Client: The target is a RelE/StbE family addiction module toxin from Bacteroides: MAKQVIWSLVAKKQLKEAFQILKLKNGNNEVGEVLYVQLQNILHRISMNPFIGQTTEVENIRYIIPHPGYTLFYRHSLKKIEVVVLWDNRLKMGELKVIPKKE

The starting antibody Fv, numbered sequentially along its heavy (HC) and light (LC) chains, is: VH: QVQLVQSGAEVKKPGASVKVSCKASGYTFTSYYMHWVRQAPGQGLEWMGYINAKDGDTKYAQNFQDRVTMTRDTSISTAYMELSRLRSDDTAVYYCARGLGDSWSLSPFRYWGQGTTVTVSS VL: DIVMSQSPSSLSASVGDRVTITCKSSQSLFNKNYLNDFLAWYQQKPGKSPKLLIYWGETRLSGVPDRFSGSGSGTDFTLTISSLQPEDFATYYCQQFYDGSTFGQGTKLEIK

Consultant: All structures and binding outcomes here are computational predictions, not assay results.

Client: What does HC D102Y do?

Consultant: Predicted binding is much weaker than for the starting design, which remains the reference. HC Asp102, in CDR-H3, forms salt bridges with target Lys25 and Arg90 and a hydrogen bond with target His67. With tyrosine, no reliable pose emerges. This basic patch probably favors a small, negative side chain.

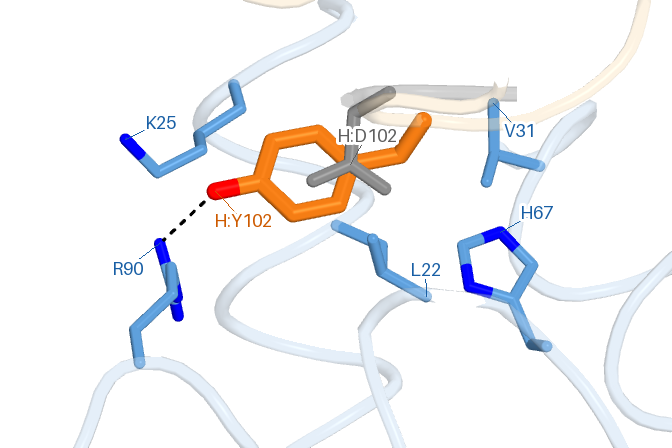
HC D102Y, with the old side chain gray, the new one orange, and target residues including Lys25, His67 and Arg90 blue. Throughout, dashed lines are the polar contacts of just the one model drawn; a bond that most other predictions lack is treated as absent in the text.

Client: And HC D102V/Y111L with LC F30W?

Consultant: Again predicted binding is far weaker, and the pose is uncertain. Valine lacks the charge, and leucine cannot make HC Tyr111's hydrogen bonds to target Asn28 and Glu30. LC Phe30 only grazes target Arg45, so I suspect the HC substitutions.

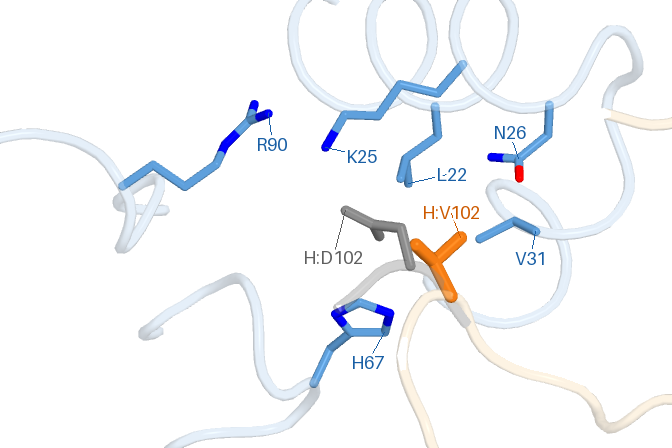
HC D102V near target Lys25, His67 and Arg90.

Client: How about HC Y27F/T28R, in CDR-H1?

Consultant: Predicted binding is essentially unchanged, so the reference stays. Either ring at HC 27 rests against target Asn26. HC Arg28 keeps threonine's packing on target Lys25 and their backbone hydrogen bond, which needs no particular side chain.

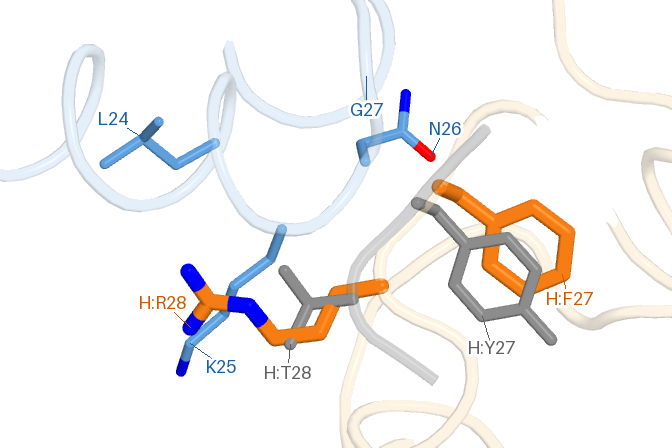
HC Y27F/T28R beside target Lys25 and Asn26.

Client: What about HC G101F/D102M/S103V?

Consultant: This variant has much weaker predicted binding and cannot be placed reliably. HC Gly101 and Ser103 make only marginal contact beforehand. Losing HC Asp102 is the likely cause, though the added bulk may contribute.

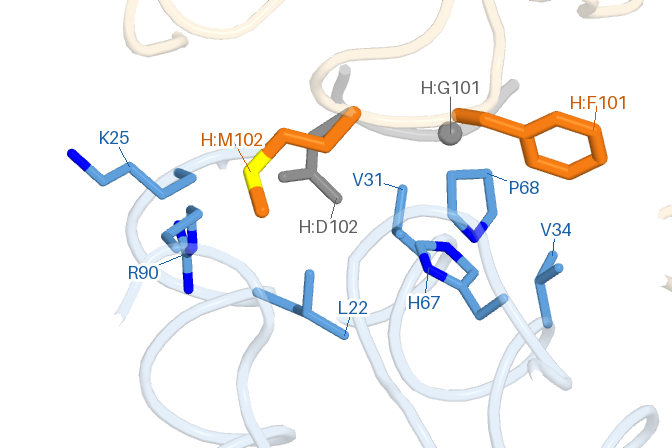
HC G101F/D102M near target Lys25, Val31, His67 and Arg90.

Client: And HC W104K with LC L61K?

Consultant: Predicted binding weakens, with no dependable pose. In the reference, HC Trp104 lies against target His67 and Pro68, while LC Leu61 brushes target Glu30. Lysine may be a poor replacement for a broad ring, but neither substitution is tested alone.

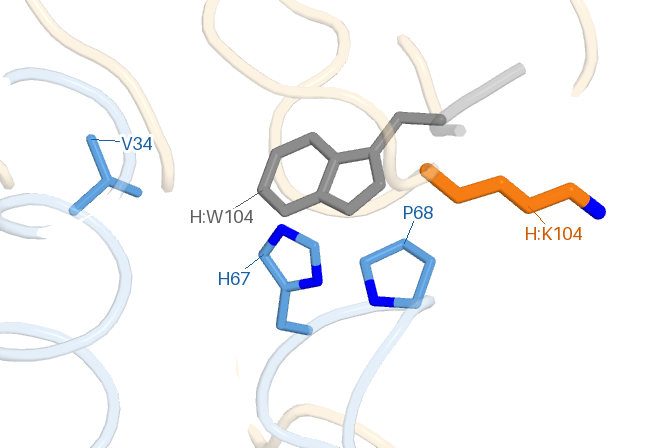
HC W104K laid onto the earlier pose, near target Val34, His67 and Pro68.

Client: What does LC N33G do in CDR-L1?

Consultant: It leaves predicted binding about level and is not kept. Asparagine skims target Gln54, Ile64 and Ile65. Glycine gains a backbone hydrogen bond with that Ile65, perhaps offset by greater loop flexibility.

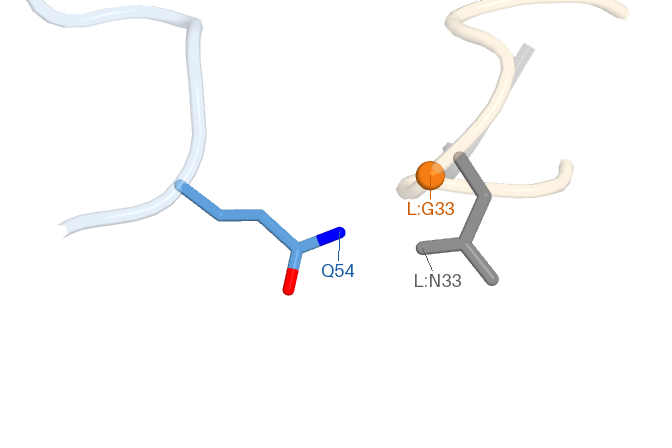
LC N33G beside target Gln54.

Client: And HC Y32F?

Consultant: Predicted binding is stronger, and this becomes the reference. Removing the hydroxyl costs a hydrogen bond to target Asn26, but the ring now packs against target Lys25 as well as Asn26. Nonpolar contact seems to matter more at this CDR-H1 position.

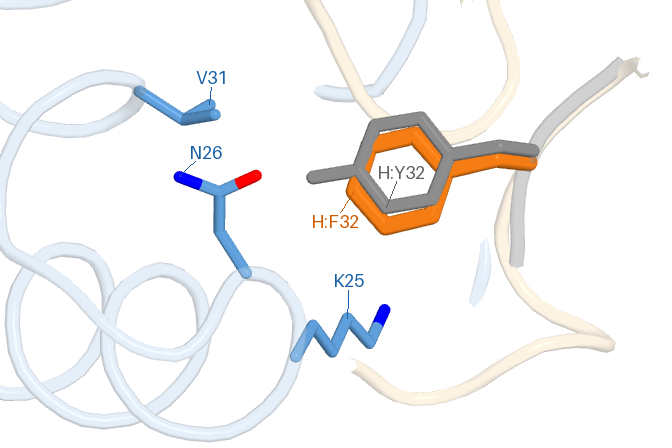
HC Y32F with target Lys25, Asn26 and Val31.

Client: What about HC G101L with LC N33A/L61F?

Consultant: Predicted binding strengthens, and all three carry forward. HC Leu101 now packs against target Val34 and LC Phe61 against target Glu30, where their predecessors hardly reach the surface. LC Ala33 only grazes target Ile65. Better filling of gaps is plausible, though no single substitution can take the credit.

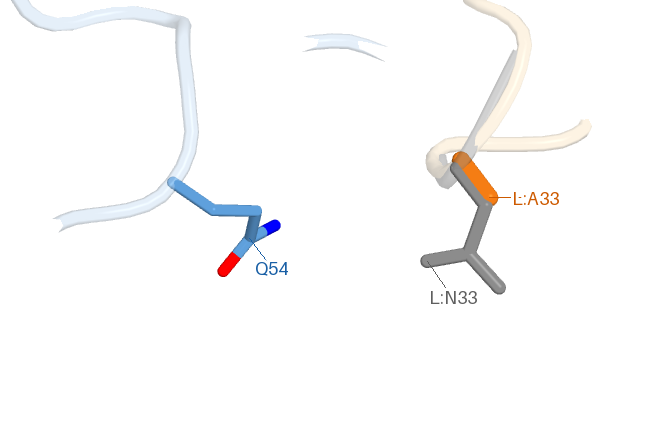
LC N33A beside target Gln54.

Client: How does HC Y27R fare?

Consultant: Predicted binding is far weaker. Arginine loses the ring's contact with target Asn26, and nearby HC Thr28 and Ser31 lose contacts with target Lys25. The ring may help seat the whole loop.

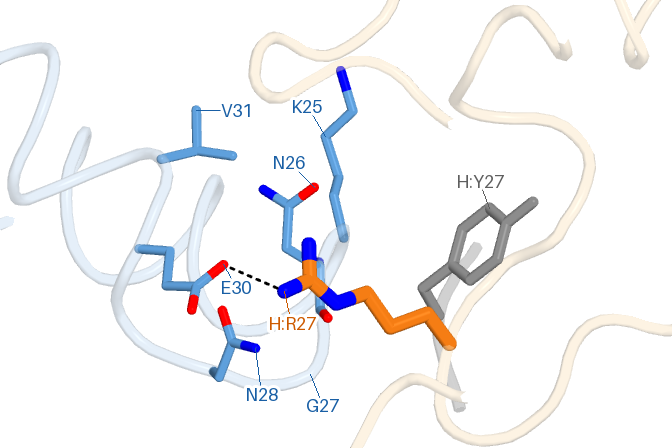
HC Y27R near target Lys25, Asn26 and Asn28.

Client: And HC T28V/R98S with LC W56L?

Consultant: The result is much weaker predicted binding, without a trustworthy pose. Serine is probably too short to replace HC Arg98's hydrogen bond to target Asn26, and leucine offers less surface than LC Trp56, which covers target Val34 and Gln38. The effect of replacing HC Thr28, against target Lys25, cannot be separated out.

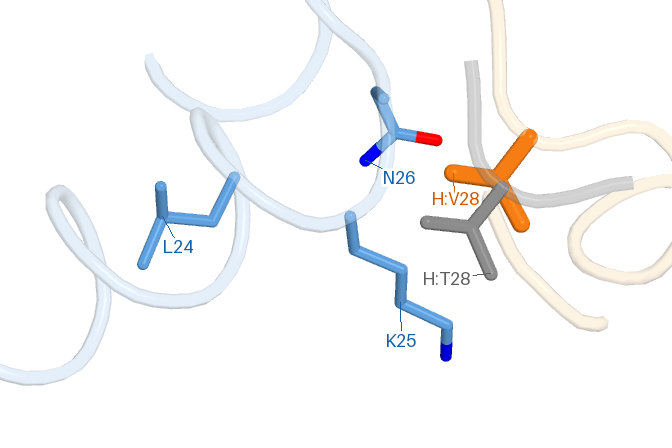
HC T28V beside target Leu24, Lys25 and Asn26.

Client: What about HC L100F/R110L with LC F61I?

Consultant: Predicted binding weakens sharply. HC Phe100 still meets target Val34, but HC Leu110 loses arginine's salt bridge to target Glu30, and LC Ile61 loses contact altogether. Leaving that glutamate without a positive partner is a likely cost.

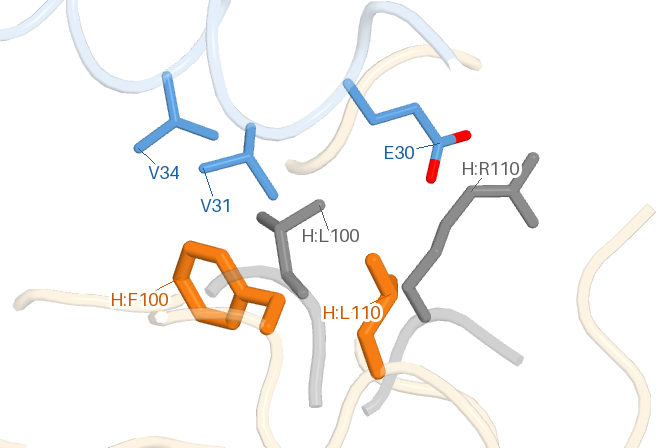
HC L100F/R110L with target Glu30, Val31 and Val34.

Client: And HC L106R with LC N36S?

Consultant: Stronger predicted binding makes this variant the reference. LC Ser36 keeps asparagine's hydrogen bond to target Gln38, and neither residue at HC 106 makes steady contact. HC Asp102 gains packing against target Lys25, but the contacts do not clearly explain the improvement.

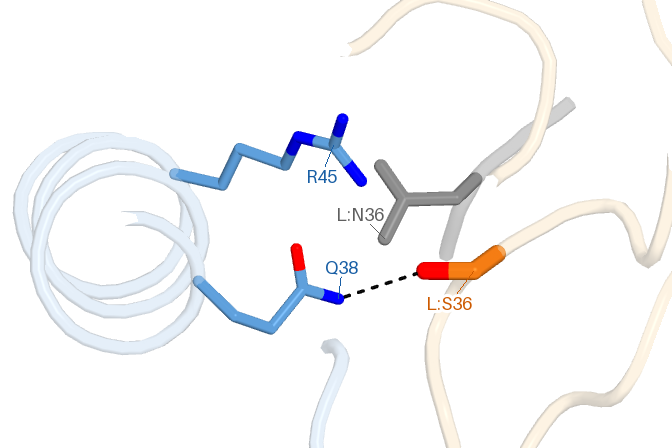
LC N36S near target Gln38 and Arg45.

Client: How about HC Y27N/L101V with LC Y34R?

Consultant: Predicted binding is weaker. HC Asn27 still touches target Asn26. However, HC Leu101 rests on target Pro68 in the current reference, and valine scarcely reaches it. LC Arg34 trades tyrosine's packing on target Ile65 and Pro68 for hydrogen bonds with target Gln38 and Pro66. This patch may prefer nonpolar cover.

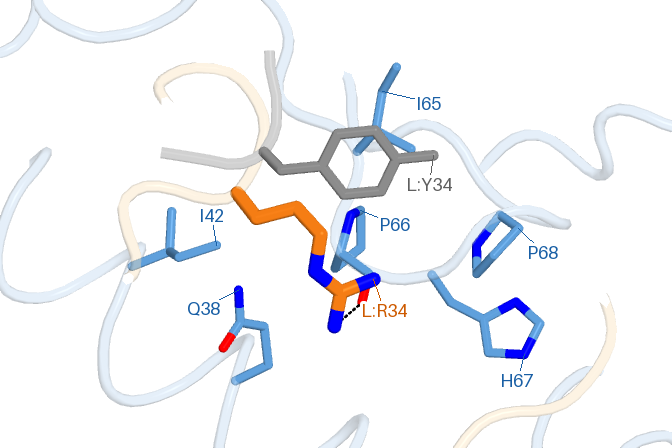
LC Y34R among target Gln38, Ile65, Pro66 and Pro68.

Client: And HC S31K with LC W56S?

Consultant: This pair weakens predicted binding. HC Lys31 preserves the contact with target Lys25, whereas LC Ser56 loses tryptophan's packing on target Val34 and Gln38. The missing CDR-L2 ring is the likelier cause, though placing two lysines together could also hurt.

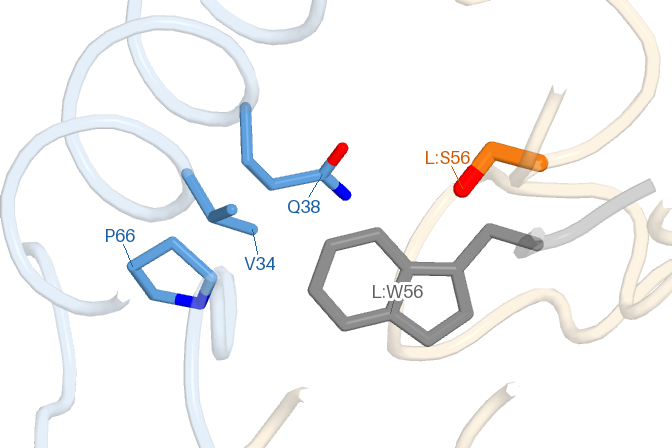
LC W56S near target Val34, Gln38 and Pro66.

Client: What does LC A33E/S36H/E58S give?

Consultant: Weaker predicted binding. LC His36 adds a hydrogen bond to target Asn41, but LC Glu33 loses the packing and backbone hydrogen bond that alanine now makes with target Ile65. LC Ser58 also gives up glutamate's salt bridge to target Arg45. The extra bond apparently does not compensate.

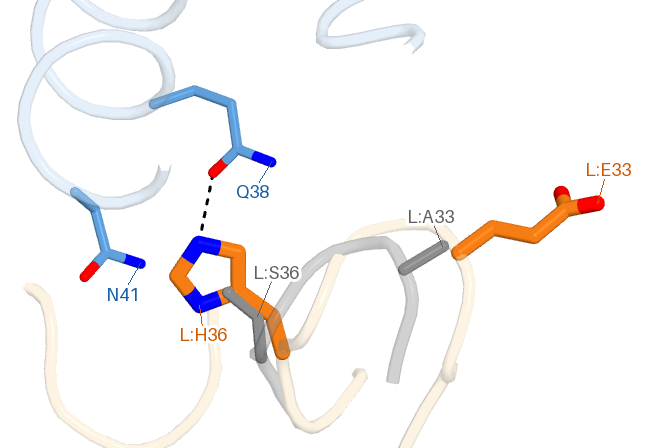
LC A33E/S36H near target Gln38 and Asn41, with the old binder laid onto the new pose.

Client: And HC S103D with LC N31K/E58S?

Consultant: Predicted binding is stronger, and all three are kept. HC Asp103 turns a glancing contact with target Lys25 into a salt bridge, plausibly the main gain. LC 31 has no stable contact before or after. The LC Glu58 bridge to target Arg45 disappears here too, so it appears dispensable.

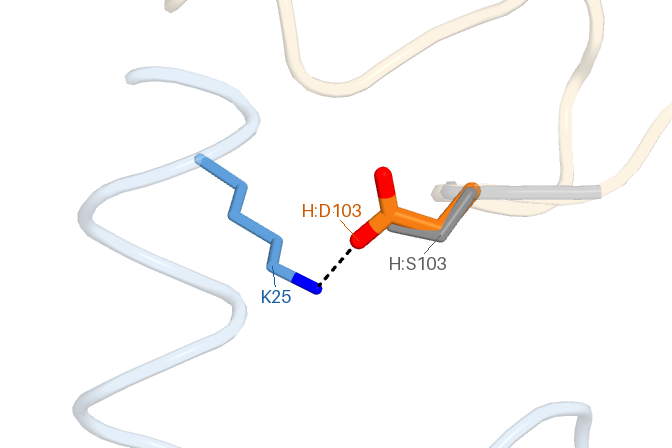
HC S103D beside target Lys25.

Client: Which design is best overall?

Consultant: That last variant, with much stronger predicted binding than the start and a confidently modelled interface. It carries HC Y32F/G101L/S103D/L106R and LC N31K/N33A/N36S/E58S/L61F: VH: QVQLVQSGAEVKKPGASVKVSCKASGYTFTSFYMHWVRQAPGQGLEWMGYINAKDGDTKYAQNFQDRVTMTRDTSISTAYMELSRLRSDDTAVYYCARGLLDDWSRSPFRYWGQGTTVTVSS VL: DIVMSQSPSSLSASVGDRVTITCKSSQSLFKKAYLSDFLAWYQQKPGKSPKLLIYWGSTRFSGVPDRFSGSGSGTDFTLTISSLQPEDFATYYCQQFYDGSTFGQGTKLEIK

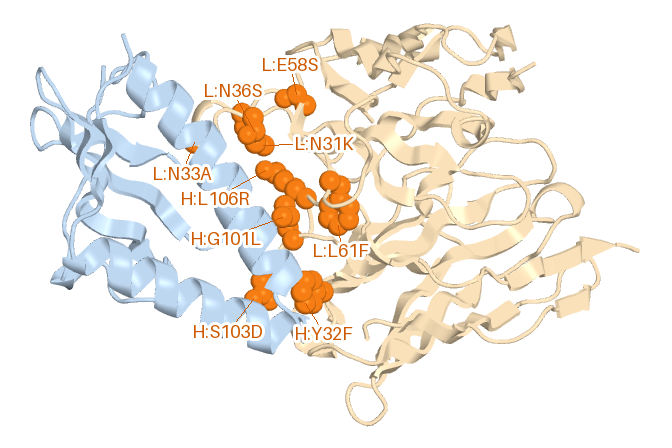
The final complex, with the target pale blue, the binder pale orange and side chains that differ from the start as orange spheres.

Client: So what does this target want from a binder?

Consultant: The predictions favor matched charges: acidic HC Asp102 and Asp103 facing target Lys25, and basic HC Arg110 facing target Glu30.

Around those, they favor rings and nonpolar side chains. Aromatics at HC 27 and 32 cover target Lys25 and Asn26. HC Leu100 and LC Tyr55 meet target Val34, HC Leu101 and Trp104 meet target Pro68, and LC Tyr34, Trp56 and Phe61 meet target Ile65, Gln38 and Glu30 respectively. A small residue at LC 33 allows a backbone bond to target Ile65, while HC Arg98, HC Tyr111 and LC Ser36 supply further hydrogen bonds.

The clearest things to avoid are replacing HC Asp102 with a bulky neutral residue and putting arginine at HC 27. Combined variants also argue against removing HC Arg110 or either interface tryptophan, and against trading packing for extra hydrogen bonds.